The target is a 96-residue toxin from Hyphomicrobiales bacteria. The site is a mostly helical face bordered by a short strand, and the binder is a 112-residue nanobody, numbered sequentially rather than by an antibody scheme. All structures here, and the effect of every mutation, come from computer prediction rather than measurement.

Target sequence: MRVRLSAAARRDLSGIWTYSAKRWNEAQADRYVRLFAESFDGLARGSLKGRSADDIRTGYFKLAVGSHLVFYRMGTAGVIEVVRILHKRMDIDRHL

Starting nanobody: EVQLVESGGGLVQAGGSLRLSCVASGISLEDYLVAWYRQPPGNERDWVATIVTGQTYPADSVKGRFTVSRDNAKNTLYLQMNSLEPEDTATYYCWDIYNLIWGQGTLVTVSS

The predicted pose of the binder on its target:
């Protein structure tokens, strides 16, 4: 399988990096963001599987990575589409 | 399809300079989080520098010696390496978190 990030998910991740760099430091931001890359690799290989998020949006899945949730859906041709990456304390319905 | 292709590596003497290029296709680097990494022979990959939202952030080990820049018209990221030391010998990769595939990299060898 292959993982693809939506434009919104790319912006979410860029924001996570910049916030983390300012809050802690650049090396920590790099390490934290690499956790997401590892999770995307795990989804693509099938070694990780998110939980159903149908209660929020039909057909969506969620995977916890650090303090964030990675929201994704199964696209065509075995492509996993990461739709958003939101902090666990955000109003998910409003931002998803 | 998104591709990042590194080039510009080579053999250089200590104290010398090289400029590496990372050419992107299928994406605009302006909106992307992109980083340079390096893998010294027989060692793990190390983070070198990141560019995100138009700002650049070098690792402590290369501050003052390495500079990241971007040419949006050519969709190309550059790593300018000055005052090279033998410890900078490594295969250098540009990498974008949105794609899970590393490129082939470009080898930099710094001789004494």
């Amino acid at each position: 399988m292959r993982v693809r990030l939506s434009a919104a998910a790319r912006r979410d991740l860029s924001g996570i990096w910049t916030y983390s760099a300012k809050r802690w430091n650049e090396a920590q931001a790099d390490r934290y963001v690499r956790l997401f890359a590892e999770s995307f690799d795990g989804l693509a290989r099938g070694s990780l599987k998110g939980r159903s998020a149908d209660d929020i949006r039909t057909g969506y899945f969620k995977l916890a990575v650090g303090s964030h949730l990675v929201f994704y859906r199964m696209g065509t041709a075995g492509v996993i589409e990461v739709v958003r990456i939101l902090h666990k304390r955000m109003d998910i319905d409003r931002h998803l | 399809e998104v591709q990042l292709v590194e080039s510009g590596g080579g053999l250089v003497q200590a104290g010398g300079s090289l400029r590496l290029s990372c050419v992107a296709s299928g994406i605009s680097l302006e909106d992307y989080l992109v980083a340079w990494y390096r893998q010294p022979p027989g060692n793990e990959r190390d983070w070198v520098a990141t560019i995100v939202t138009g700002q650049t952030y070098p690792a402590d080990s290369v501050k003052g010696r390495f500079t990241v820049s971007r040419d949006n018209a050519k969709n190309t990221l550059y790593l300018q390496m000055n005052s090279l030391e033998p410890e900078d010998t490594a295969t250098y990769y540009c990498w974008d978190i949105y794609n899970l595939i590393w490129g082939q990299g470009t080898l930099v060898t710094v001789s004494s």

The starting design, our first lead, meets the toxin with all three CDR loops and with framework residues Y37 and W47.

## Step 1: Y98F

In CDR3, Y98 lies against target L5, R10 and L13, and hydrogen-bonds to S14 and the R10 backbone. Removing its hydroxyl is computed to be neutral. Phenylalanine keeps the packing but neither hydrogen bond, suggesting that those bonds add little. The lead stays.

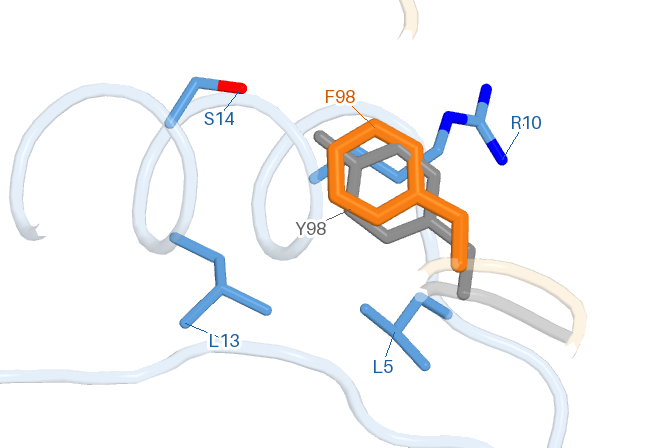
Y98F beside target L5, R10, L13 and S14, with the old side chain gray, the new one orange and target residues blue. Only one of the repeated predictions is pictured each time, with dashes for its possible hydrogen bonds; only those that persist from model to model count as bonds in the text.

## Step 2: T50L

T50 of CDR2 rests on target W17. A leucine here is computed to be strongly unfavorable, and no reliable binding pose emerges. There may be too little room for the longer side chain.

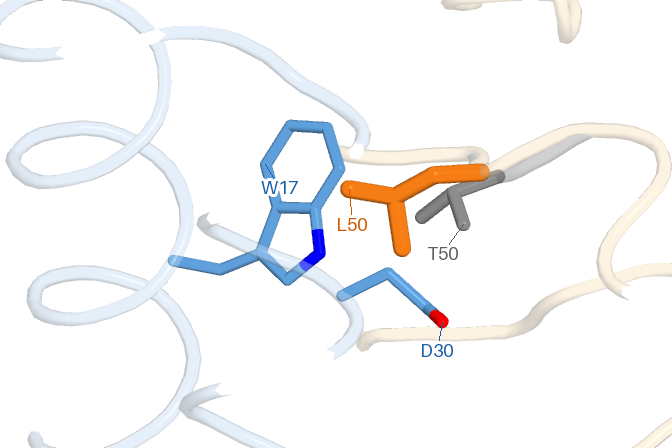
T50L, overlaid on the lead's pose, near target W17 and D30.

## Step 3: Y57H

Y57, also in CDR2, touches target W17 and E26. The computed effect of histidine is negligible, so tyrosine stays. H57 keeps both contacts, although binder Y98 loses its hydrogen bonds and its contact with target L13. A smaller flat ring apparently serves as well.

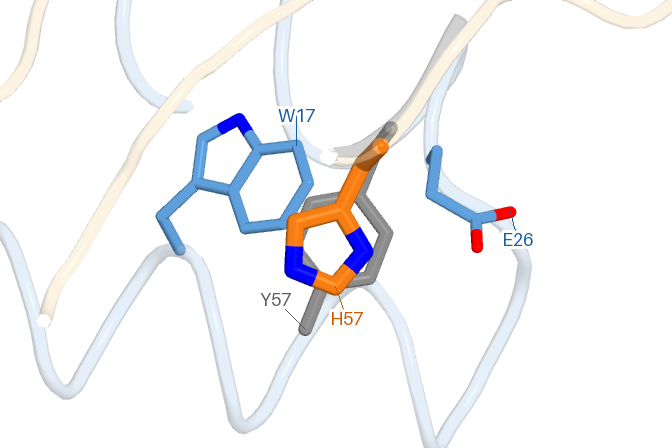
Y57H with target W17 and E26.

## Step 4: Y98Q

Glutamine now replaces the tyrosine that spans target L5, R10, L13 and S14. This mutation is computed to be favorable, and the variant becomes the current lead.

Q98 packs against L5 and R10 and hydrogen-bonds to R10. Nearby, binder D96 gains a salt bridge to target R10, and binder I97 reaches target F40. Since phenylalanine gave no gain, shedding the ring may be what lets these neighbors settle closer.

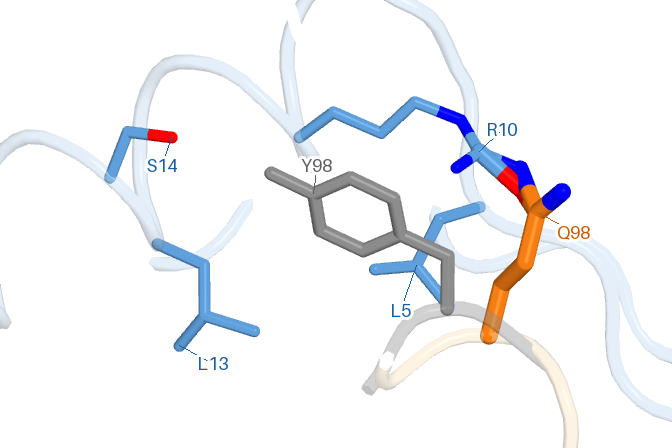
Y98Q among target L5, R10, L13 and S14.

## Step 5: L33F

In the current lead, L33 of CDR1 contacts target W17 and V33. Enlarging it to phenylalanine is computed to be unfavorable.

The ring adds target L13, and binder L100 picks up target A37. However, the binder's D96 salt bridge disappears, as do the contacts of I97 with target F40 and L100 with target D41. The extra bulk seems to disturb how CDR3 sits.

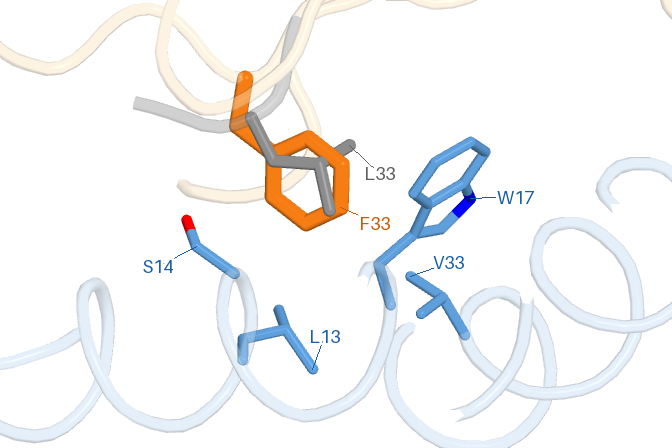
L33F with target L13, S14, W17 and V33.

## Step 6: I97A

I97 of CDR3 nestles among target L13, V33, A37 and F40. Trimming it to alanine is computed to be unfavorable. A97 only grazes target L5 and L13, while binder D96 and Q98 lose their polar bonds to target R10. Isoleucine probably both fills this hydrophobic patch and steadies the loop.

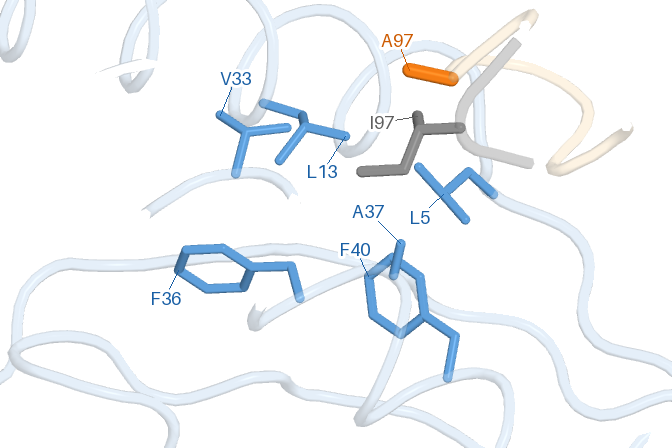
I97A near target L5, L13, V33, F36, A37 and F40.

## Step 7: L100E

Further along CDR3, L100 leans on target F40 and D41. Glutamate is computed to be highly unfavorable, leaving the complex without a dependable model. A likely cause is the loss of hydrophobic contact with F40, perhaps compounded by repulsion from D41.

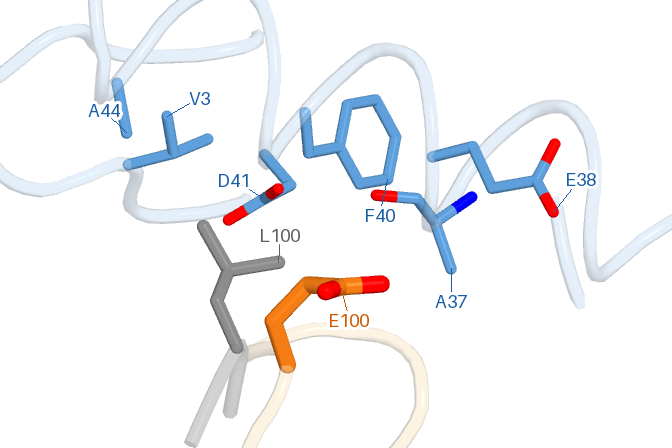
L100E near target V3, A37, F40 and D41.

## Step 8: V52Y

V52 of CDR2 sits against target S14 and W17. The change to tyrosine is computed to be very unfavorable, and the nanobody cannot be placed with confidence. A large ring may not fit so close to the target helix.

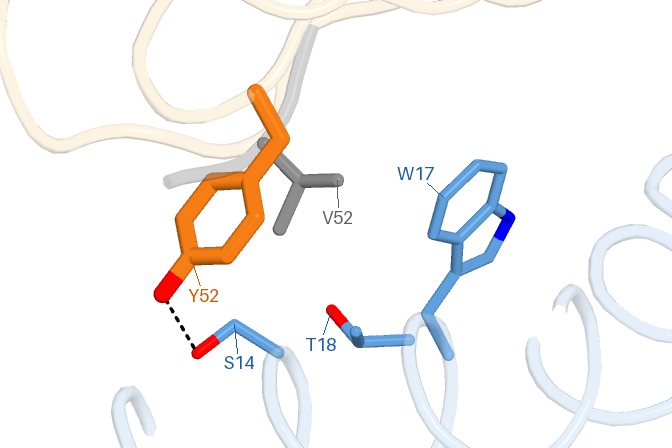
V52Y beside target S14, W17 and T18.

## Step 9: Y57R

Arginine takes the place of the tyrosine touching target W17 and E26. The result is computed to be strongly unfavorable, with no trustworthy pose. Although arginine could in principle pair with E26, the tolerance of histidine suggests that a ring against W17 matters more.

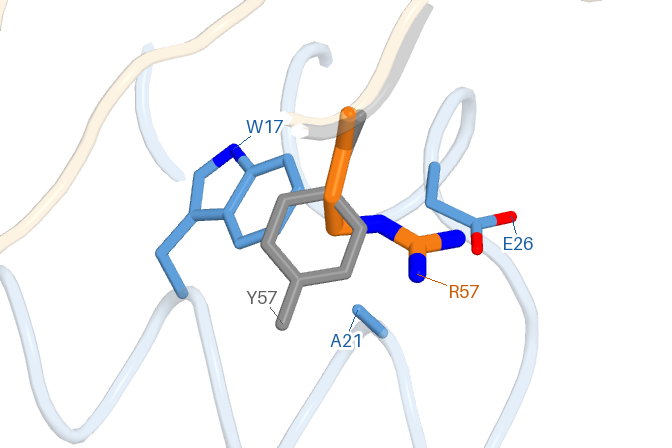
Y57R, overlaid on the lead's pose, with target W17, A21 and E26.

## Step 10: V52L

Leucine adds one carbon to the valine that contacts target S14 and W17. It is computed to be unfavorable, though less so than tyrosine. L52 touches the same two residues, so the contacts do not explain the loss. Together, the two variants suggest a penalty that grows with size.

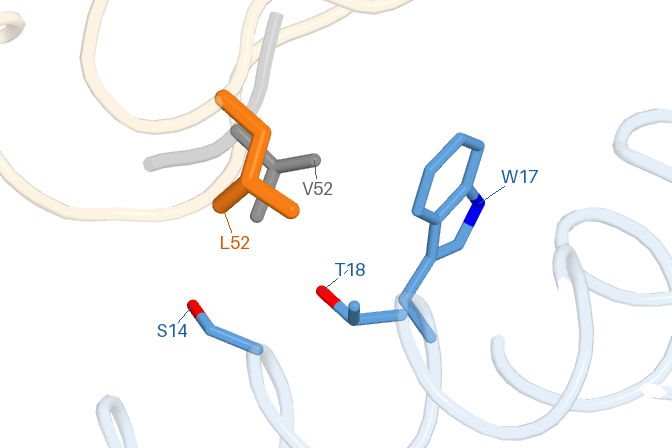
V52L beside target S14, W17 and T18.

## Step 11: L100R

A positive charge replaces the leucine next to target F40 and D41. Like glutamate, arginine is computed to be highly unfavorable and yields no convincing complex. With both charges faring badly, the position probably needs a nonpolar partner for F40, whatever D41 might offer.

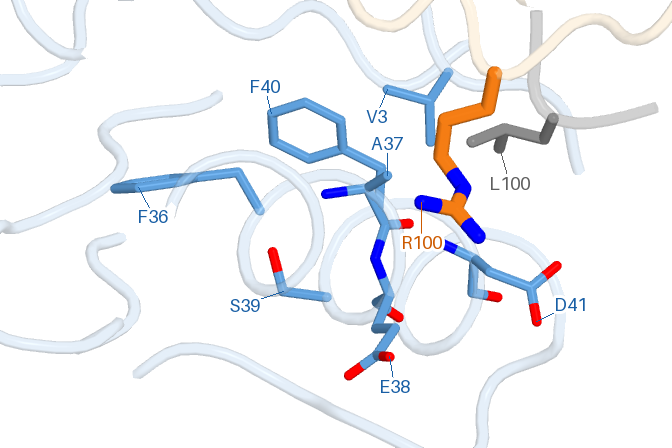
L100R, overlaid on the lead's pose, near target V3, A37, F40 and D41.

## Step 12: Q98L

Q98 packs against target L5 and R10 and hydrogen-bonds to the latter. Swapping in leucine is computed to make little difference, so glutamine stays.

L98 contacts target V3 and L5 instead. Binder I97 gains target F36, while binder W95 and L100 lose target A37 and F40, respectively. The glutamine's hydrogen bond thus looks replaceable. What glutamine and leucine share, unlike tyrosine and phenylalanine, is a medium-sized, nonaromatic side chain.

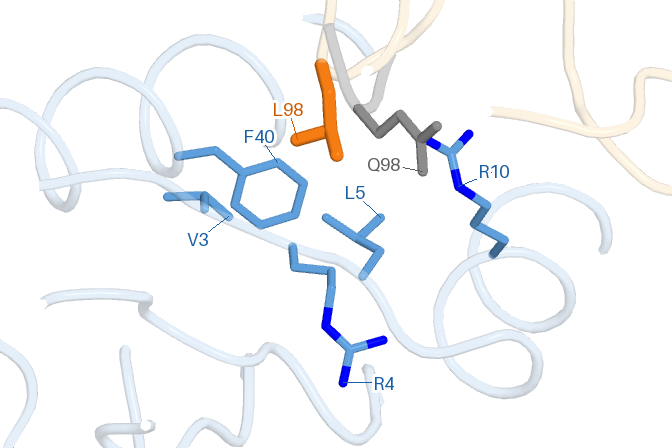
Q98L among target V3, L5, R10 and F40.

## Step 13: T53N

T53 of CDR2 only brushes target T18. Asparagine is computed to be favorable, and this variant becomes the current lead, carrying Y98Q with it.

N53 makes just glancing contact with target S14 and T18. Elsewhere, binder I27 gains target R10 and binder W95 loses target A37. These contacts offer no clear explanation, so the benefit may be indirect, perhaps through loop shape.

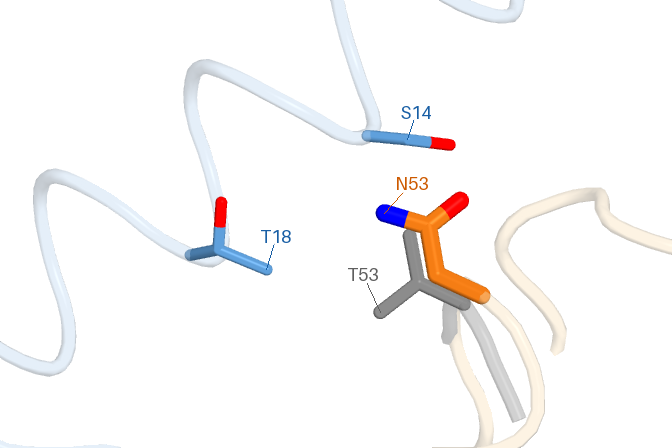
T53N near target S14 and T18.

## Step 14: I97A

Alanine is tried again in the new lead, where I97 contacts target L13, F36, A37 and F40. Once more, it is computed to be unfavorable.

A97 scarcely reaches target L13 and V33, and binder I27 and D96 both lose hold of target R10. New contacts from binder W95 to target A37 and binder L100 to target V3 evidently do not compensate. The repeat supports a need for hydrophobic bulk here.

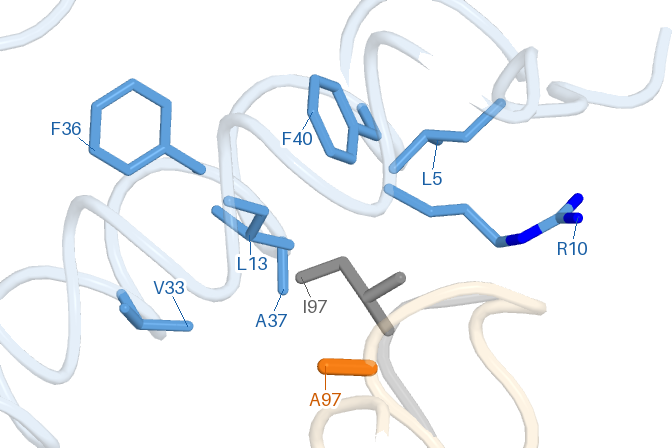
I97A near target R10, L13, V33, F36, A37 and F40.

## Step 15: T50D

The threonine resting on target W17 becomes aspartate. This is computed to be strongly unfavorable, and the predicted pose is unreliable. Burying a charge against tryptophan is probably costly. Given the leucine result, the position seems to want something both small and uncharged.

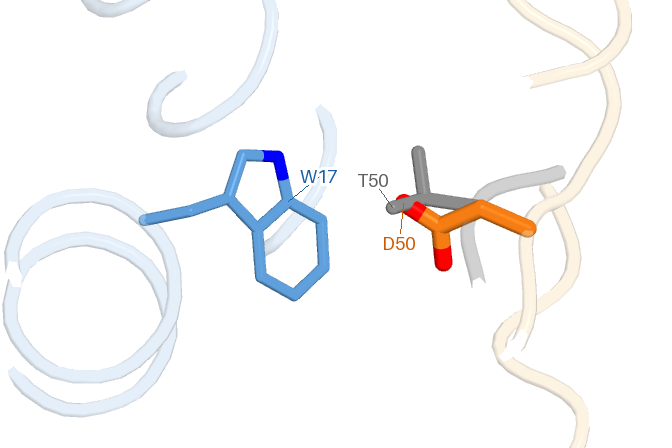
T50D, overlaid on the lead's pose, beside target W17.

## Step 16: L33F

L33 still touches target W17 and V33 when phenylalanine is tried in the current lead. This time the mutation is computed to be strongly unfavorable.

F33 again adds target L13, and binder W95 regains target A37, but binder Y32 loses target R10 and binder V52 loses target T18. In both backgrounds, the ring appears to gain a local contact at its neighbors' expense.

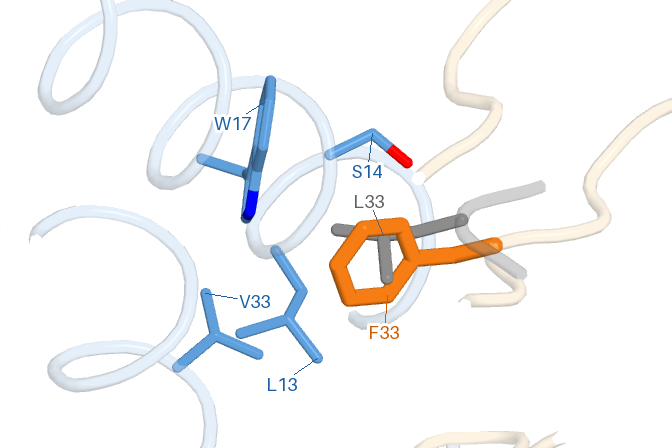
L33F with target L13, S14, W17 and V33.

## What the target wants

The best design is T53N+Y98Q. It has a confidently modelled interface and is predicted to bind better than the starting nanobody.

Final nanobody: EVQLVESGGGLVQAGGSLRLSCVASGISLEDYLVAWYRQPPGNERDWVATIVNGQTYPADSVKGRFTVSRDNAKNTLYLQMNSLEPEDTATYYCWDIQNLIWGQGTLVTVSS

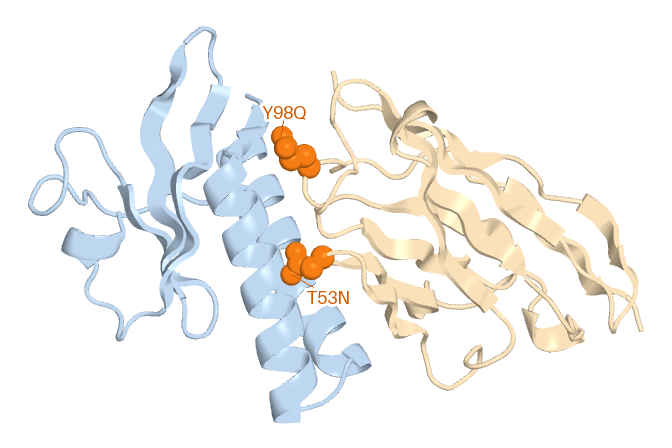
The final complex, with the target pale blue, the binder pale orange and the mutated side chains as orange spheres.

Around target W17, the predictions favor a close fit: leucine at binder position 33, a small uncharged residue at 50, compact valine at 52 and a ring, tyrosine or histidine, at 57. Asparagine is preferred to threonine at neighboring position 53.

On the hydrophobic patch of target L13, F36, A37 and F40, they favor isoleucine at binder position 97, with leucine at 100 covering F40. Position 98 does best with a medium-sized, nonaromatic side chain, alongside binder D96 pairing with target R10. Framework Y37 and W47 cover the area around target D30 in the model, but neither they nor D96 were mutated, so their importance is untested.

The predictions argue against added bulk at binder positions 33, 50 and 52, and against shrinking 97. They also disfavor the charges tried at 50, 57 and 100, even where an opposite charge on the target lies close by.